# Fitting an antibody Fv to the helix, strands and loops of LSm6

This site on LSm6, a eukaryotic U6 snRNA-associated Sm-like protein, posed a problem of mixed chemistry. Aliphatic and aromatic side chains lay among acidic residues, amides and exposed backbone, so a binder had to cover the greasy surface without stranding polar groups away from water.

Target sequence: MSEAESLDRIDPSKFLGGIIGSSVKVKLHNGVEYQGDLQTIDGYMNVALENGKEVIDNKVTKHYGDVFLRGNNVLYISEN

Starting Fv: VH: EVTLKESGPALVKPTQTLTLTCTFSGFSLSDKGFGVGWIRQPPGKALEWLANIYWRDFKAYNPSLKNRLTISKDTSKNQVVLTMTNMDPVDTATYYCARAYLYPFDVWGQGTMVTVSS VL: DIQMTQSPSSLSASVGDRVTITCLASEDVVIGLAWYQQKPGKAPKLLIYAADSLQSGVPSRFSGSGSGTDYTLTISSLQPEDFATYYCQQNASFSRTFGGGTKVEIK

Predicted starting complex, target first:
Amino acid sequence: MSEAESLDRIDPSKFLGGIIGSSVKVKLHNGVEYQGDLQTIDGYMNVALENGKEVIDNKVTKHYGDVFLRGNNVLYISEN
Amino acid sequence: EVTLKESGPALVKPTQTLTLTCTFSGFSLSDKGFGVGWIRQPPGKALEWLANIYWRDFKAYNPSLKNRLTISKDTSKNQVVLTMTNMDPVDTATYYCARAYLYPFDVWGQGTMVTVSS
Amino acid sequence: DIQMTQSPSSLSASVGDRVTITCLASEDVVIGLAWYQQKPGKAPKLLIYAADSLQSGVPSRFSGSGSGTDYTLTISSLQPEDFATYYCQQNASFSRTFGGGTKVEIK
């Protein structure tokens, strides 16, 4: 029924709100990926994750608790 | 119905630490995405944001004040606490707490006036 | 920090007038922009979020518009109860910033 990418006229804050609390992947420009539960995000893609882990070359390389990622390093965010 | 109420001292002496408590009902900081923020307003002046805390303990502070501010929560009591150190007469203001969801402050407390004076 | 410049600082208008208040951001806030109404002695009330989305319970005479750095609050037909100070706030970043306020007085 509801598909966020198919709703070009949607409120961006509703789209971001729809992924709060979800398990997400955050890909950085340098090829490193972080996976965790999205606690919150701002309009500049600054991201706060919980239960975060670093993934390099499809392998978990380190487990964190809280992770903060600066938006200027973020390539994309996707829901798992 | 969502409500928030600020409590704390009406008068603080210069150099003392101010502690304010926001007690709220109608939502919980165990609810996904919700937070509570603090905003102040000196008499006759504009609103100034101080700090937010979110449901999983993410915190954001006004950069010009972050050395003086600490925000914390007690989810079981529906309370958020702000401390501000080294109070000065210029910090005299009405202090508000407000609910945050993502970006905006959608419900505000009534505010509490704090005067900093000898 | 992102600075918000609000204009005018005050204005007077008659009941029924169309009123426009502007808010300029020092950098792109990506529609992360809210408008609040504050009446004397009261807490602010959210009117508009995400630049143009009307908060529940807010009369439809209020509208927001803009993108990038330039944002506008419009009251299409000013009513006596609209006497208040209006604030914009950027919330594109976690470090929120308010505009200086616009006091609207009814003639």

HC and LC mark the binder's heavy and light chains, each numbered sequentially. All structures and binding changes here were computed by a model, with none measured at the bench.

## CDR-H2 and CDR-L3 against the strands

With lysine in place of HC Arg56, predicted engagement of the target was essentially unchanged from the starting design, which served as the initial template. The arginine, in CDR-H2, lay against target Gln39 and Glu50, with a backbone hydrogen bond to the former and a salt bridge to the latter. Lysine, also long and positive, reproduced all of this but offered no advantage, so arginine stayed.

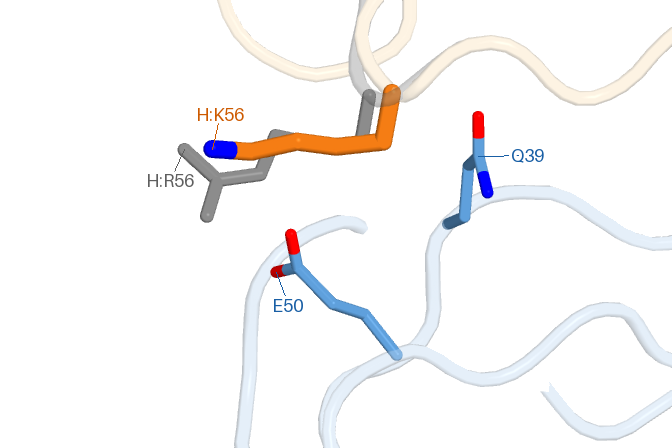
Lysine (orange) in place of HC Arg56 (gray), with target Gln39 and Glu50 in blue. The close-ups each come from a single predicted structure, whose polar contacts are dashed; only those that persist from model to model count as bonds in the text.

According to the model, tyrosine in place of HC Arg56 likely diminished binding. The variant could not be placed reliably on the target, leaving its contacts unknown. A neutral ring cannot form a salt bridge with target Glu50, which may have been part of the cost.

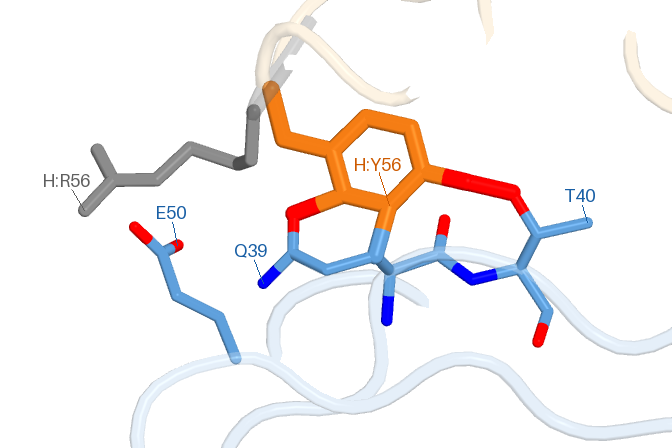
Tyrosine in place of HC Arg56, with target Gln39, Thr40 and Glu50.

Alanine in place of LC Phe94: computed binding deteriorated versus the template. This CDR-L3 phenylalanine nestled among target Thr40, Ile41, Asp42, Asn46 and Phe68, and made a backbone hydrogen bond to that aspartate. No dependable structure emerged for the variant, but a methyl group presumably could not cover the same surface.

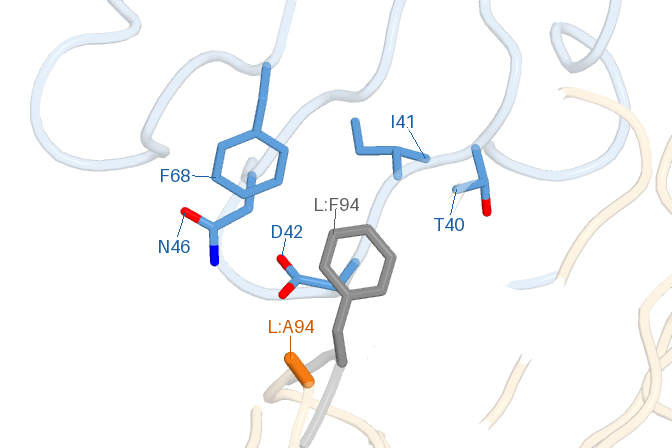
Alanine in place of LC Phe94, overlaid on the template's pose, with target Thr40, Ile41, Asp42, Asn46 and Phe68.

## CDR-L1 beside the helix

Benchmarked against the template, the variant with phenylalanine in place of LC Gly32 ranked far higher for predicted binding. Glycine had made no lasting contact, whereas the ring reached target Ser13 and Leu16 in the helix and Gly43 in a loop. HC Tyr103 also gained a hydrogen bond to the backbone of target Ile41. Filling vacant space probably helped both chains settle against the site, and this variant became the template.

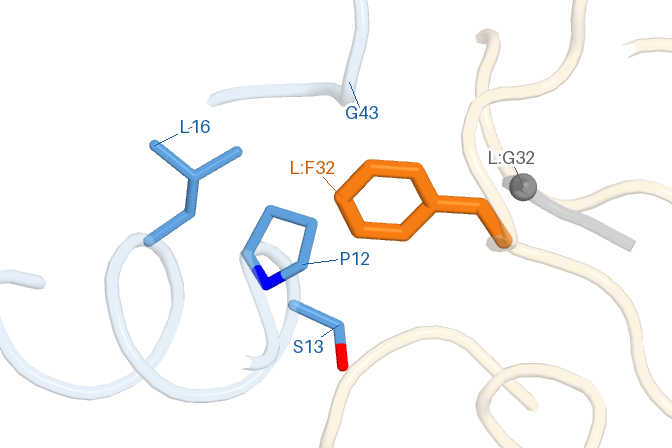
Phenylalanine in place of LC Gly32, with target Pro12, Ser13, Leu16 and Gly43.

## CDR-H2 around target Gln39

Within this new template, lysine in place of HC Arg56 did not appreciably alter modelled affinity. Lysine kept the backbone hydrogen bond and still lay against target Gln39 and Glu50, although the salt bridge disappeared, as did the contact of LC Phe32 with target Leu16. A positive charge nearby may have sufficed without a close ion pair. Arginine was retained.

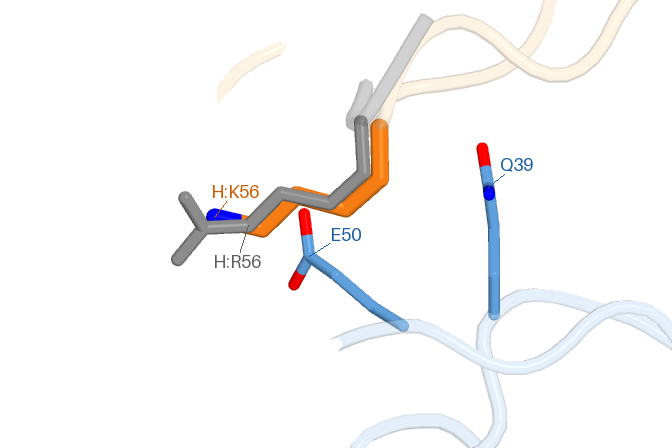
Lysine in place of HC Arg56, with target Gln39 and Glu50.

Predicted engagement waned with glutamine in place of HC Arg56. Glutamine preserved the packing and backbone hydrogen bond but lost the salt bridge, just as lysine had. Since only the neutral residue suffered, charge near target Glu50 seemed the likeliest difference.

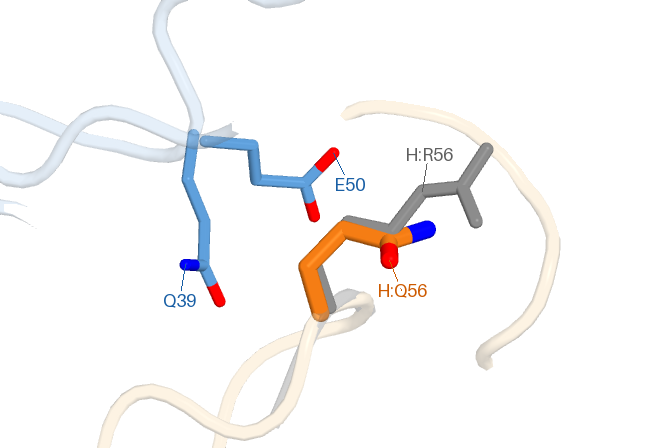
Glutamine in place of HC Arg56, with target Gln39 and Glu50.

By the model's account, phenylalanine in place of HC Trp55 likely weakened binding. Tryptophan had spanned target Ile20, Gly21 and Gln39 and hydrogen-bonded to the glutamine's backbone. The smaller ring, lacking the indole NH donor, held on to target Ile20 alone. A new contact between HC Leu102 and target Gly17 apparently did not compensate.

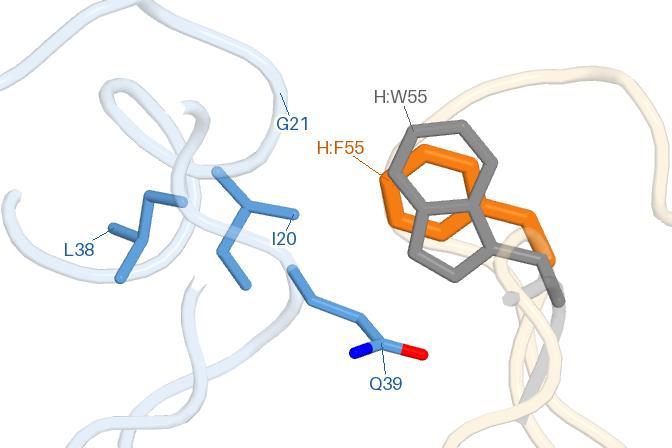
Phenylalanine in place of HC Trp55, with target Ile20, Gly21, Leu38 and Gln39.

## The light chain around target Gly43

Leucine in place of LC Phe94: expected binding fell sharply versus the template. The model settled on no trustworthy arrangement, so the fate of the contacts around target Thr40 and Phe68 was unclear. Leucine is hydrophobic but branched, which suggested that this patch needed the breadth of a flat ring.

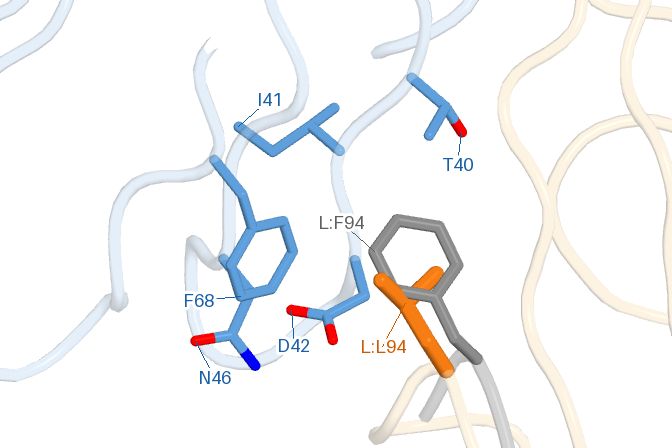
Leucine in place of LC Phe94, with target Thr40, Ile41, Asp42, Asn46 and Phe68.

Set against the template, leucine in place of LC Phe32 ranked about equally for computed binding. Where the ring had rested on target Ser13, Leu16 and Gly43, leucine only grazed the serine and glycine, while LC Val30 picked up contact with that glycine. Hydrophobic bulk seemed to matter more here than aromaticity. The template kept phenylalanine.

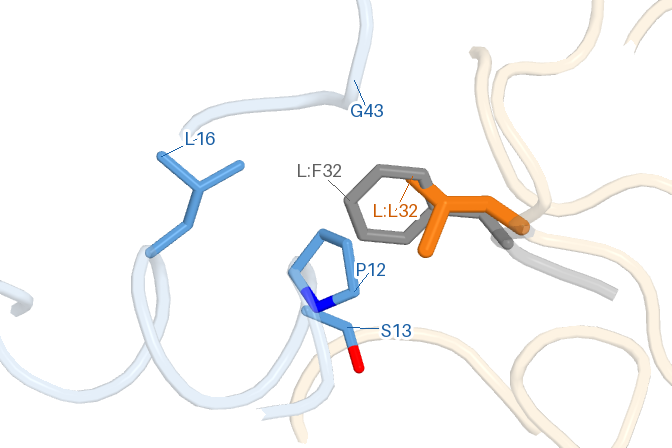
Leucine in place of LC Phe32, with target Pro12, Ser13, Leu16 and Gly43.

Methionine in place of LC Phe94 greatly decreased the binder's predicted affinity. Again there was no reliable complex to inspect. A flexible thioether was apparently no substitute for the ring's broad contact with the strands, consistent with the alanine and leucine results.

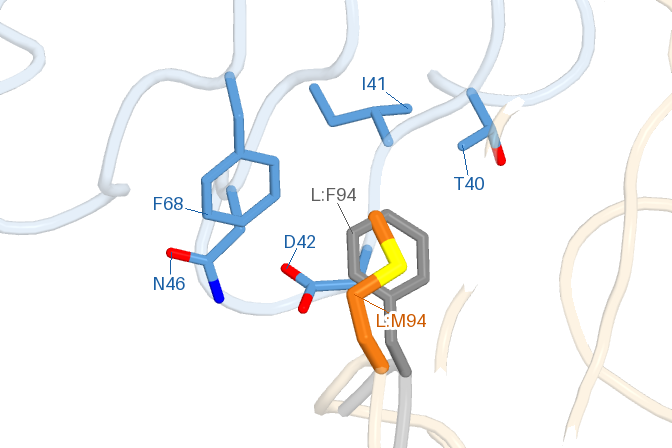
Methionine in place of LC Phe94, with target Thr40, Ile41, Asp42, Asn46 and Phe68.

Modelled engagement weakened with threonine in place of LC Ser93. Both residues leaned on target Tyr44. LC Ala92 gained a backbone-to-backbone hydrogen bond with that tyrosine and HC Leu102 reached target Gly17, but HC Tyr103 lost its bond to the backbone of target Ile41. The added branch may have shifted the fit unfavorably.

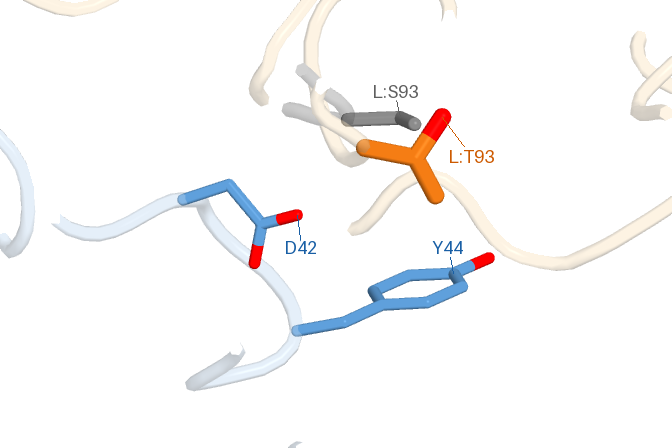
Threonine in place of LC Ser93, with target Asp42 and Tyr44.

The model indicated that lysine in place of LC Ser93 likely reduced binding. Lysine met target Tyr44 as serine had, so the contacts did not explain the loss. Together with threonine, it hinted at a preference for a small side chain, and serine remained.

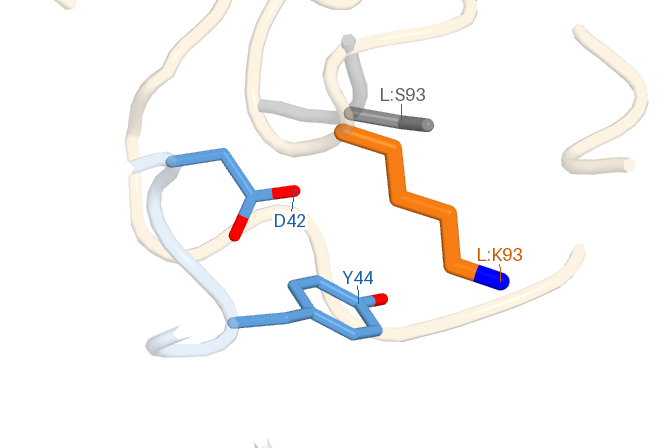
Lysine in place of LC Ser93, with target Asp42 and Tyr44.

## Neighboring positions in CDR-H2, CDR-L1 and CDR-H1

Aspartate in place of HC Tyr54: predicted binding deteriorated steeply versus the template. Tyrosine had only brushed target Gln39 and Thr40, and the variant's placement was uncertain, so direct contacts explained little. The ring may have supported CDR-H2, or a carboxylate may have been unwelcome near an already acidic site.

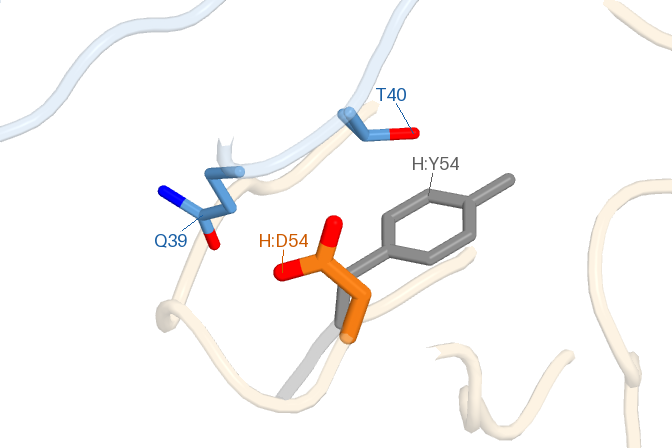
Aspartate in place of HC Tyr54, overlaid on the template's pose, with target Gln39 and Thr40.

Compared with the template, isoleucine in place of LC Val30 ranked higher for modelled binding. Valine had no persistent contact, while isoleucine, one carbon larger, reached target Tyr44. HC Leu102 gained contact with target Gly17, and LC Phe32 lost touch with target Leu16. Covering more of the tyrosine plausibly supplied the benefit, and the mutation was carried forward.

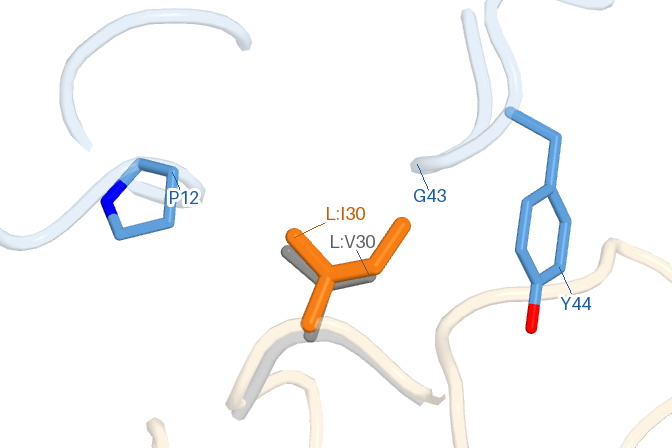
Isoleucine in place of LC Val30, with target Pro12, Gly43 and Tyr44.

In that updated binder, serine in place of LC Val29 lowered expected affinity. Either residue merely skimmed target Tyr44, and LC Ile30 even gained contact with target Gly43, so the interface offered no clear cause. Valine, which was kept, may have helped hold CDR-L1 in shape.

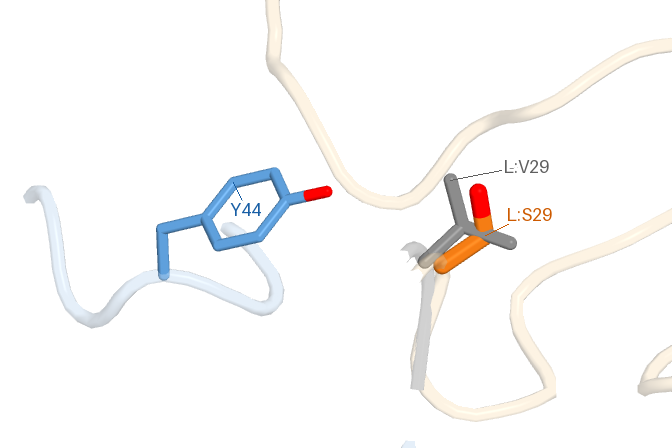
Serine in place of LC Val29, with target Tyr44.

Computed engagement strengthened with serine in place of HC Gly35. Neither residue at this CDR-H1 position touched the target consistently, but HC Tyr54 now rested on target Thr40 and LC Ile30 on target Gly43. The effect was presumably indirect, perhaps because serine restricted the backbone or supported neighboring loops. This mutation joined the template.

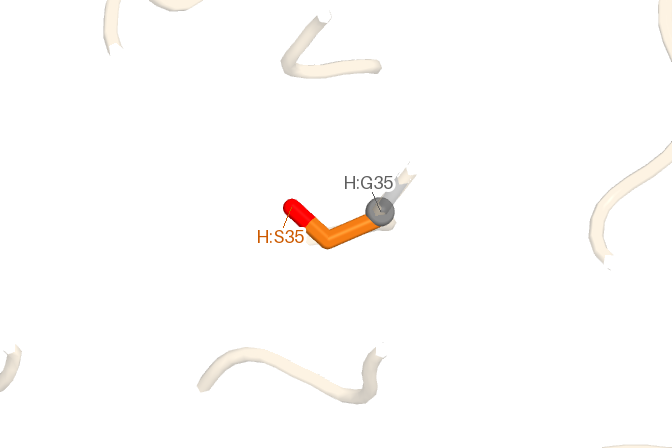
Serine in place of HC Gly35, with no target residue near enough to be drawn.

Going by the model, leucine in place of LC Ile31 likely made no real difference to binding. Leucine kept isoleucine's contact with target Pro12 and added one with target Arg9. The two isomers seemed to cover the proline comparably, and isoleucine stayed.

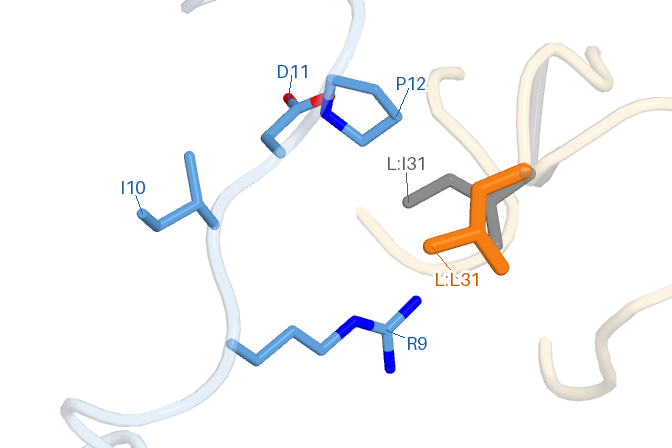
Leucine in place of LC Ile31, with target Arg9, Ile10, Asp11 and Pro12.

## The whole interface

The best design carried phenylalanine in place of LC Gly32, isoleucine in place of LC Val30 and serine in place of HC Gly35. It ranked far above the start for predicted binding, and its interface was modelled with confidence.

Its sequence: VH: EVTLKESGPALVKPTQTLTLTCTFSGFSLSDKGFSVGWIRQPPGKALEWLANIYWRDFKAYNPSLKNRLTISKDTSKNQVVLTMTNMDPVDTATYYCARAYLYPFDVWGQGTMVTVSS VL: DIQMTQSPSSLSASVGDRVTITCLASEDVIIFLAWYQQKPGKAPKLLIYAADSLQSGVPSRFSGSGSGTDYTLTISSLQPEDFATYYCQQNASFSRTFGGGTKVEIK

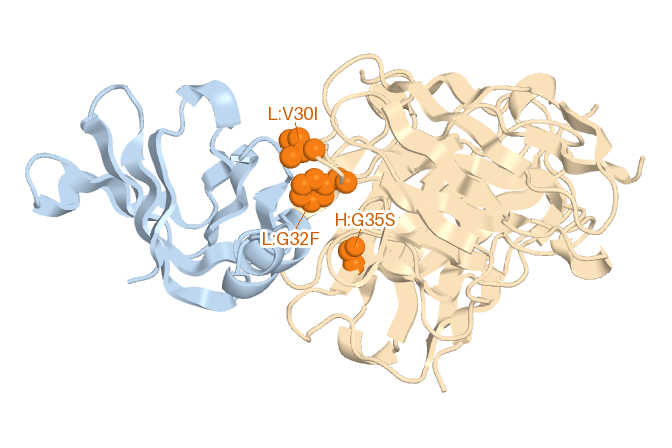
The whole final complex, with the target pale blue, the binder pale orange and side chains that differ from the start as orange spheres.

Along the target's strands, the predictions favored aromatic coverage: phenylalanine at LC 94, tryptophan at HC 55 with its hydrogen bond to the target backbone, and tyrosine at HC 54. They also favored a positive side chain, arginine or lysine, at HC 56 near target Glu50. HC Phe58 and HC Tyr103 made contacts too, but were never varied.

Toward the helix and the loop bearing target Tyr44, the preference was for hydrophobic bulk in CDR-L1: phenylalanine or leucine at LC 32, isoleucine at LC 30, and isoleucine or leucine at LC 31. Serine was favored at LC 93 and, seemingly for support, at HC 35.

The predictions argued most strongly against replacing the LC Phe94 ring or putting aspartate at HC 54. They also discouraged removing the charge at HC 56, shrinking HC Trp55, enlarging LC Ser93, trading LC Val29 for serine and leaving LC 32 without a side chain.